Interviewer: What surface does this minibinder cover?

Designer: A mostly helical face of an anti-sigma regulatory factor, a Ser/Thr protein kinase from Solirubrobacter, where hydrophobic side chains lie beside acidic ones. All structures and binding outcomes here are computed, not measured.

Interviewer: The target sequence is: MFYSQSFPKSPAASAGARQLMERLDAELPESTLDDARLLVSELVANAVEHVPGDGAVEVRVDLADGRLRIEVTNDGPGFTYVPRAGNARDERGWGLHFTGLVANRWGIEENPTVVWFELDRP

The starting binder, our first parent, is: SETEAEQLIRAFSERYNVPPKEVENNVRVAKKVIRRQGGGKPAEQNALELFLYLLRRRLIKLGLSKDLRDMIEDVKKVPDELVSPLFREFLQ

Predicted structure:
Amino acid sequence: MFYSQSFPKSPAASAGARQLMERLDAELPESTLDDARLLVSELVANAVEHVPGDGAVEVRVDLADGRLRIEVTNDGPGFTYVPRAGNARDERGWGLHFTGLVANRWGIEENPTVVWFELDRP
Amino acid sequence: SETEAEQLIRAFSERYNVPPKEVENNVRVAKKVIRRQGGGKPAEQNALELFLYLLRRRLIKLGLSKDLRDMIEDVKKVPDELVSPLFREFLQ
Repeated sequence: MFYSQSFPKSPAASAGARQLMERLDAELPESTLDDARLLVSELVANAVEHVPGDGAVEVRVDLADGRLRIEVTNDGPGFTYVPRAGNARDERGWGLHFTGLVANRWGIEENPTVVWFELDRP
Repeated sequence: SETEAEQLIRAFSERYNVPPKEVENNVRVAKKVIRRQGGGKPAEQNALELFLYLLRRRLIKLGLSKDLRDMIEDVKKVPDELVSPLFREFLQ
């Protein structure tokens, strides 16, 4: 299963991204869906609040072989994200730090900036 | 008796005037982090910070802005019997 949607950078984008997870209702346990809803909502909110530009945030969903992969792509100007180390106060740092705590795997790609996470089916 | 999770949900729901269900999901995620990291004080600190971060995001959606550091100080003001001893250690 593979699908995607783009959201304008607005306060509503994270709610829209969370609703995009509902297409997985019949495919995944509720606890996995709750984790996906949480993480995608936070990553999109971070992109809207802290990444400059007038572009869109694209959310791509790939469910295959018991693995859910979610990619959040920002088509505005890129930025270098530094994961939380020590006493960082940047909200973007906290969001990605916590993505690493909840997800099975995560990463950041560049050109364009893509933040992704993966959840394994229990 | 009421579990630590139930006490935490009530304390933060009342402290920040948010529905208990929203706090409950944050507790569930925090517990998942503790379990995945094998427990202990570092895992509990990560779970507390995650819990407060998620709660702060809810407050922002309600039009309220609060610094995460300030929220940690707010936890220290909650009566001891209402805060998990594990979370309390990380606030000192």

The first round changes binder lysine 32 to tyrosine, leucine 50 to tryptophan, tyrosine 53 to asparagine and arginine 56 to asparagine. What happens?

Designer: It scores below the parent, with no reliable pose. The original residues form salt bridges with target Asp35 and Glu91 and lie against target Trp94 and Phe98, so both charge pairing and packing may suffer.

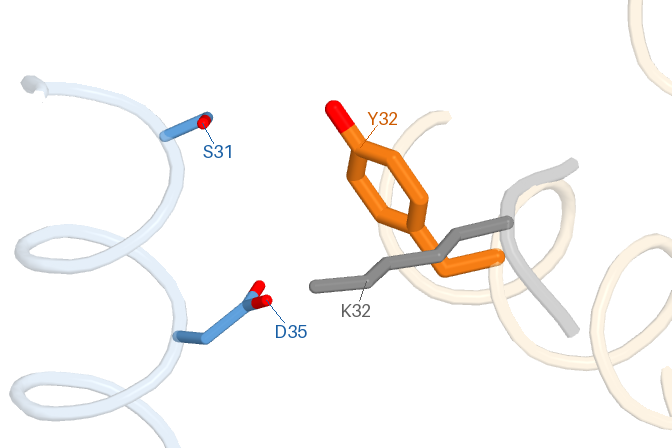
Lysine 32 to tyrosine, overlaid on the parent's pose, with the old side chain gray, the new orange, and target Ser31 and Asp35 blue. Each close-up shows one of several predicted models, with close polar atoms joined by dashes; the text follows the consensus of the predictions, so the two can differ.

Interviewer: What about valine 29 to alanine, glutamine 37 to methionine, and leucines 50 and 54 to isoleucine?

Designer: That is expected to be a weaker binder, and its placement is uncertain. The parent's Val29 and Leu54 meet target Leu38; shrinking one and rebranching the other could loosen that fit.

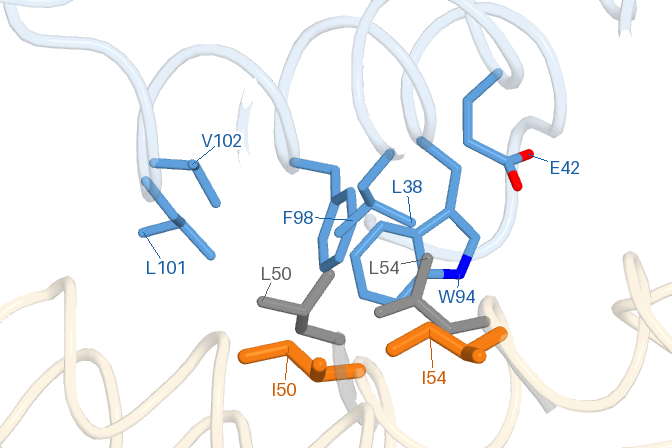
Leucines 50 and 54 to isoleucine, near target Leu38 and Phe98.

Interviewer: And leucine 50 to tryptophan, tyrosine 53 to asparagine, leucine 54 to phenylalanine and arginine 69 to serine?

Designer: It is less likely to bind, by the model, and finds no dependable pose. A like charge near target Arg89 goes, but disturbed packing along the binder's third helix may outweigh that relief.

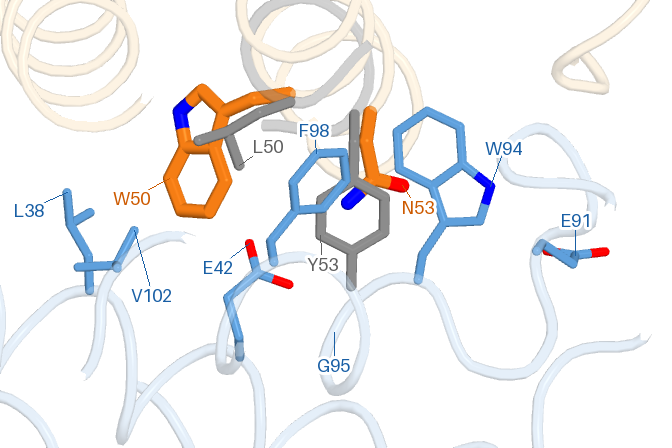
Tyrosine 53 to asparagine and leucine 50 to tryptophan, near target Trp94 and Phe98.

Interviewer: Arginine 36 to valine, glutamine 37 to tyrosine and glutamate 49 to tyrosine?

Designer: This scores below the parent, and its contacts are uncertain. Valine's side chain cannot replace the hydrogen bond from binder Arg36 to the backbone of target Val102, one possible cost.

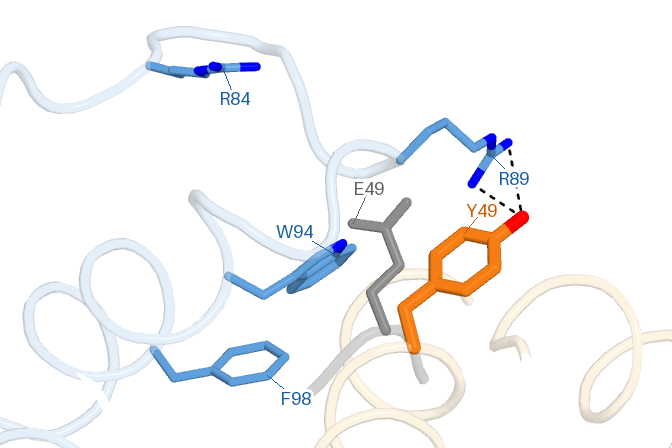
Glutamate 49 to tyrosine, near target Trp94 and Phe98.

Interviewer: How about arginine 36 to tyrosine with leucine 68 to asparagine?

Designer: A weaker binder is expected, with no settled pose. The same hydrogen bond is at risk, and polar asparagine replaces a leucine that rests against target Trp94.

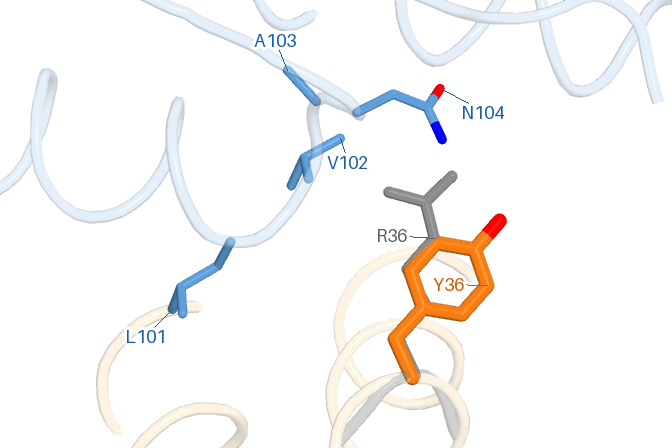
Arginine 36 to tyrosine, near target Leu101 and Val102.

Interviewer: Leucine 50 to tyrosine with arginine 57 to tryptophan?

Designer: The pair scores below the parent and cannot be placed reliably. Binder Arg57 forms salt bridges with target Glu42 and Glu49, which neutral tryptophan cannot do, and tyrosine may crowd target Phe98.

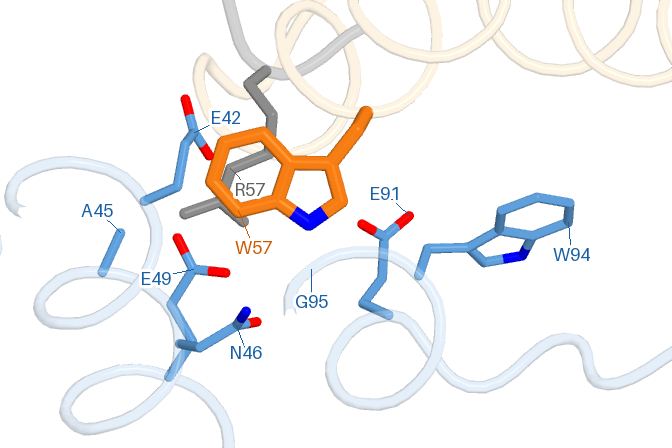
Arginine 57 to tryptophan, overlaid on the parent's pose near target Glu42 and Glu49.

Interviewer: Glutamate 49 to tyrosine, tyrosine 53 to glutamine and arginine 69 to glutamine?

Designer: Binding is less likely, by the model. No clear pose emerges, but glutamine lacks the ring that binder Tyr53 sets against target Trp94 and Phe98.

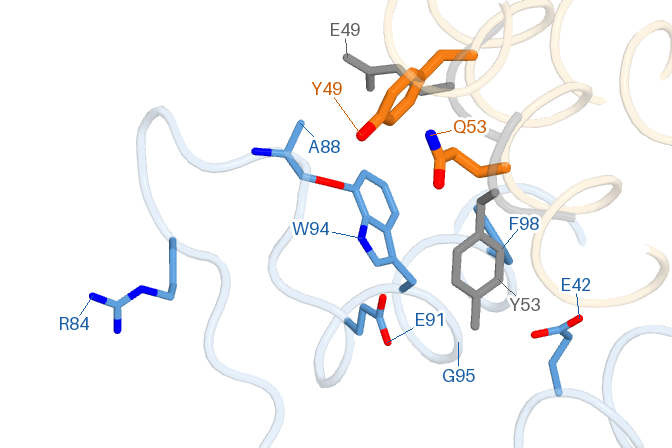
Tyrosine 53 to glutamine and glutamate 49 to tyrosine, near target Trp94 and Phe98.

Interviewer: What of arginine 36 to glutamine and arginine 57 to lysine?

Designer: It scores about level with the parent, which stays. Glutamine hydrogen-bonds to the target backbone at Leu101 instead of Val102, and lysine keeps the bridge to target Glu42, though not Glu49. Retaining a donor and a positive charge seems sufficient here.

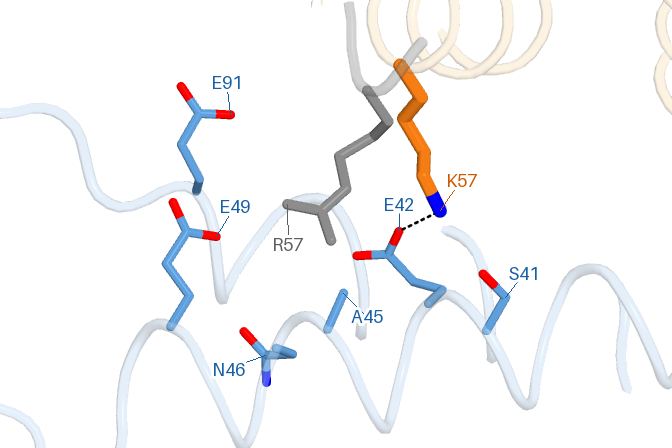
Arginine 57 to lysine, near target Glu42 and Glu49.

Interviewer: Glutamine 37 to leucine, tyrosine 53 to tryptophan and arginine 57 to tryptophan?

Designer: This is expected to bind more weakly, and its pose is unresolved. It adds bulk and removes a positive charge beside target Glu42, either of which could hurt.

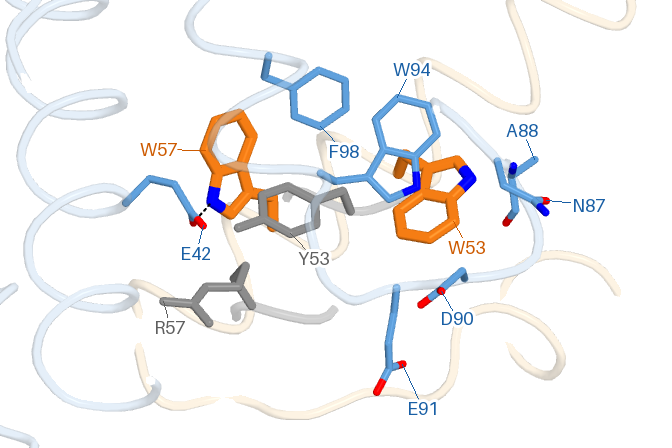
Tyrosine 53 and arginine 57 to tryptophan, near target Glu42 and Trp94.

Interviewer: Valine 33 to glycine, leucine 54 to alanine and arginine 57 to isoleucine?

Designer: It scores below the parent, without a trustworthy pose. Side chains covering target Leu101 and Leu38 are cut back, isoleucine cannot form salt bridges, and glycine may destabilize the binder's second helix.

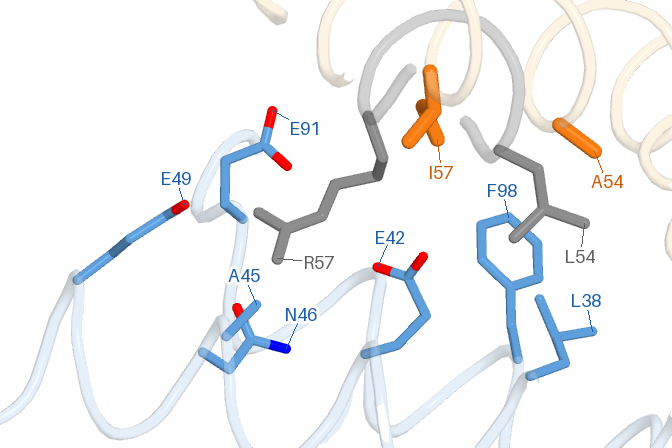
Arginine 57 to isoleucine and leucine 54 to alanine, overlaid on the parent's pose near target Leu38 and Glu42.

Interviewer: Proline 20 to arginine, proline 42 to alanine, glutamate 49 to arginine and leucine 86 to aspartate?

Designer: This scores far above the parent and replaces it. Binder Arg49 keeps the contact with target Trp94 but not Phe98, binder Leu68 leaves that tryptophan, and the other changed residues make no consistent contact. The contacts don't explain the gain, though replacing prolines might steady the helices.

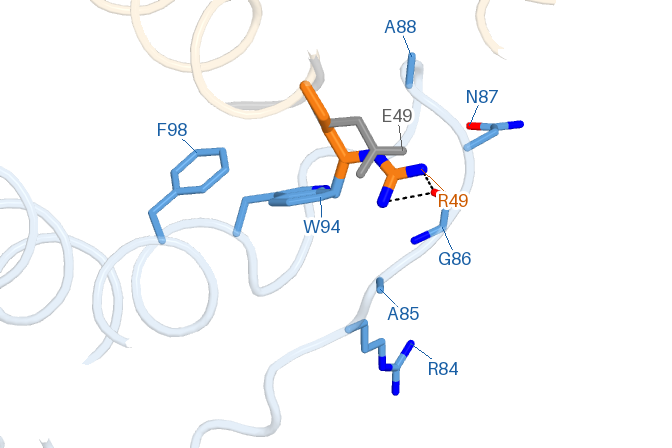
Glutamate 49 to arginine, near target Trp94 and Phe98.

Interviewer: From that parent, arginine 36 to methionine, arginine 49 to isoleucine and leucine 91 to phenylalanine?

Designer: A far weaker binder is expected. Binder Arg36 hydrogen-bonds to the backbone of target Val102 and Ala103, whereas methionine only grazes that stretch. Isoleucine still meets target Trp94 and phenylalanine makes no lasting contact, so the lost bonds are the likeliest cause.

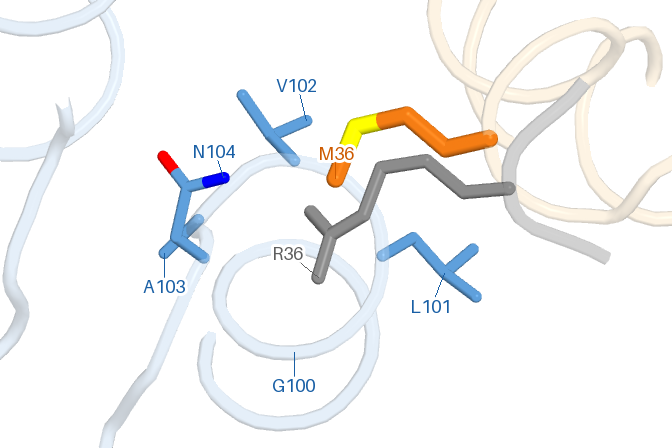
Arginine 36 to methionine, near target Val102 and Ala103.

Interviewer: Arginine 36 to leucine, phenylalanine 90 to arginine and glutamine 92 to asparagine?

Designer: It is far less likely to bind, by the model, with no reliable placement. Leucine cannot supply arginine's hydrogen bonds, and the other changes may disturb the binder's end beside target Ala88 and Arg89.

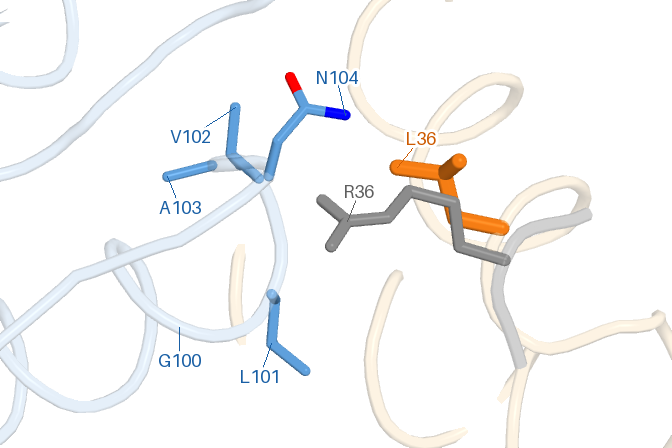
Arginine 36 to leucine, near target Val102 and Ala103.

Interviewer: And arginine 36 to leucine, leucine 50 to phenylalanine, tyrosine 53 to phenylalanine and phenylalanine 90 to asparagine?

Designer: That scores far below the parent, its pose uncertain. Besides losing arginine's donors, it removes the hydroxyl with which binder Tyr53 can hydrogen-bond to target Glu42. The separate costs are unknown.

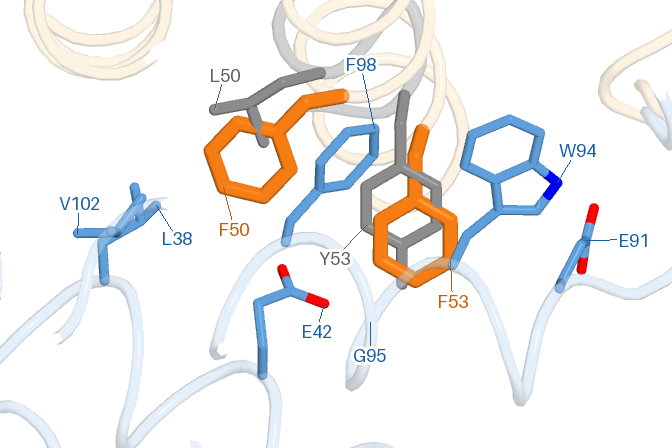
Tyrosine 53 and leucine 50 to phenylalanine, near target Glu42 and Phe98.

Interviewer: Valine 23 to methionine, asparagine 46 to alanine and arginine 49 to glutamate?

Designer: It is expected to be a far stronger binder and becomes the parent. The restored glutamate meets target Phe98 instead of Trp94, alanine only brushes the target, as asparagine does, and methionine has no stable contact. Binder Val29 gains packing with target Val102, and binder Phe87 with target Phe98, while binder Lys32 loses a hydrogen bond. Better hydrophobic seating may explain it, but no single change earns the credit.

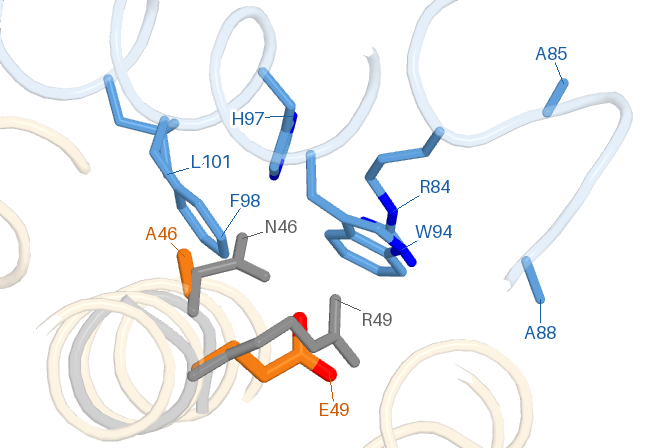
Arginine 49 to glutamate and asparagine 46 to alanine, near target Trp94, Phe98 and Leu101.

Interviewer: Asparagine 26 to serine with glutamine 45 to arginine?

Designer: This scores above the parent and is carried forward. Neither position holds a target contact, so the effect may be indirect. Binder Lys32 regains its bond to target Val102's backbone, and binder Gln37 and Tyr53 settle against target Leu101 and Glu91 respectively, although binder Val29 loses its packing.

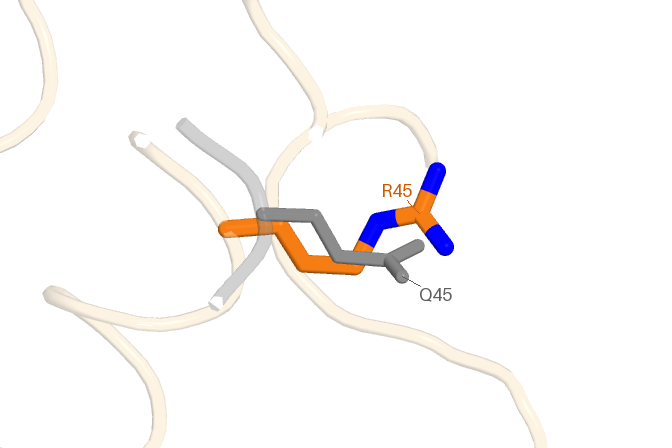
Glutamine 45 to arginine, with no target residue close enough to draw.

Interviewer: Arginine 28 to methionine, valine 33 to phenylalanine, leucine 54 to alanine and serine 84 to aspartate?

Designer: By the model, it is far less likely to bind, and no firm pose appears. Methionine cannot keep the salt bridge to target Asp35, phenylalanine may crowd target Leu101, and alanine probably leaves a gap at target Leu38.

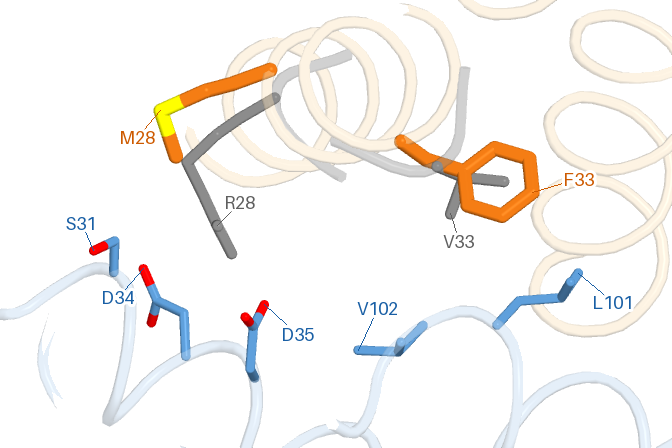
Valine 33 to phenylalanine and arginine 28 to methionine, overlaid on the parent's pose near target Asp35 and Leu101.

Interviewer: Glutamate 14 to lysine, alanine 42 to proline and lysine 61 to arginine?

Designer: It scores about the same, so the parent stays. None of these positions consistently touches the target, before or after. Proline's return suggests binder Ala42 is not essential.

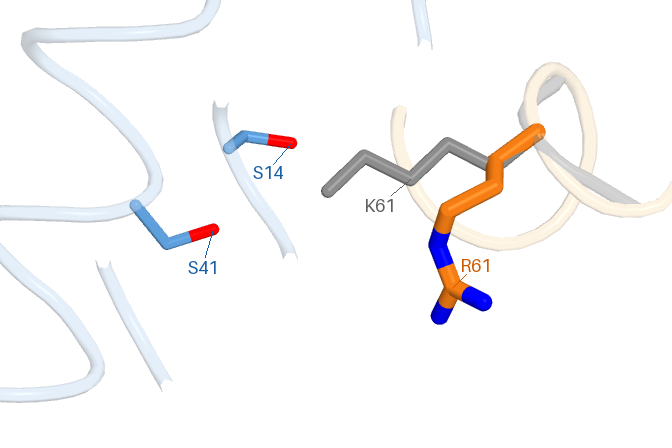
Lysine 61 to arginine, near target Ser14 and Ser41.

Interviewer: Which design comes out best?

Designer: The parent from round sixteen, scoring far above the start. Its new residues are Arg20, Met23, Ser26, Ala42, Arg45, Ala46 and Asp86: SETEAEQLIRAFSERYNVPRKEMENSVRVAKKVIRRQGGGKAAERAALELFLYLLRRRLIKLGLSKDLRDMIEDVKKVPDELVSPDFREFLQ

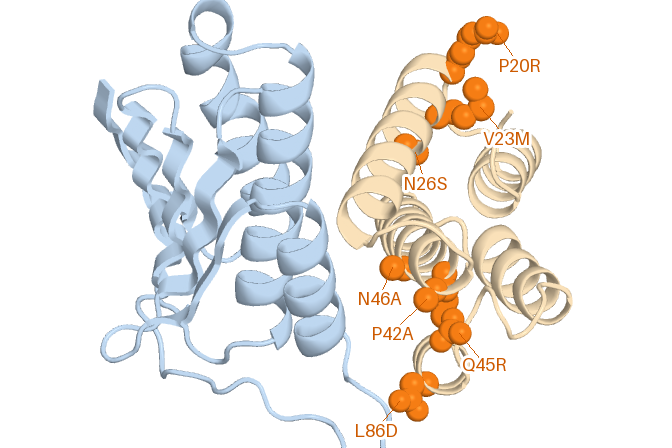
The final complex, target pale blue and binder pale orange, with side chains that differ from the start as orange spheres.

Interviewer: What does this target want from a binder?

Designer: The predictions favor a fitted hydrophobic center: binder Val33, Leu50 and Leu54 against target Leu101, Phe98 and Leu38 respectively, with binder Tyr53, Phe87 and Phe90 around target Trp94. That tyrosine also hydrogen-bonds to target Glu42 and Asn46.

Around it they favor positive charges: binder Arg28 and Lys32 for target Asp35, binder Arg56 for target Glu91, and binder Arg57, or perhaps lysine, for target Glu42. Binder position 36 appears to need a hydrogen-bond donor for the target backbone around Val102.

They disfavor hydrophobic replacements at binder positions 36 and 57, and reshaping the central side chains, though every round combines changes, so each preference is an inference.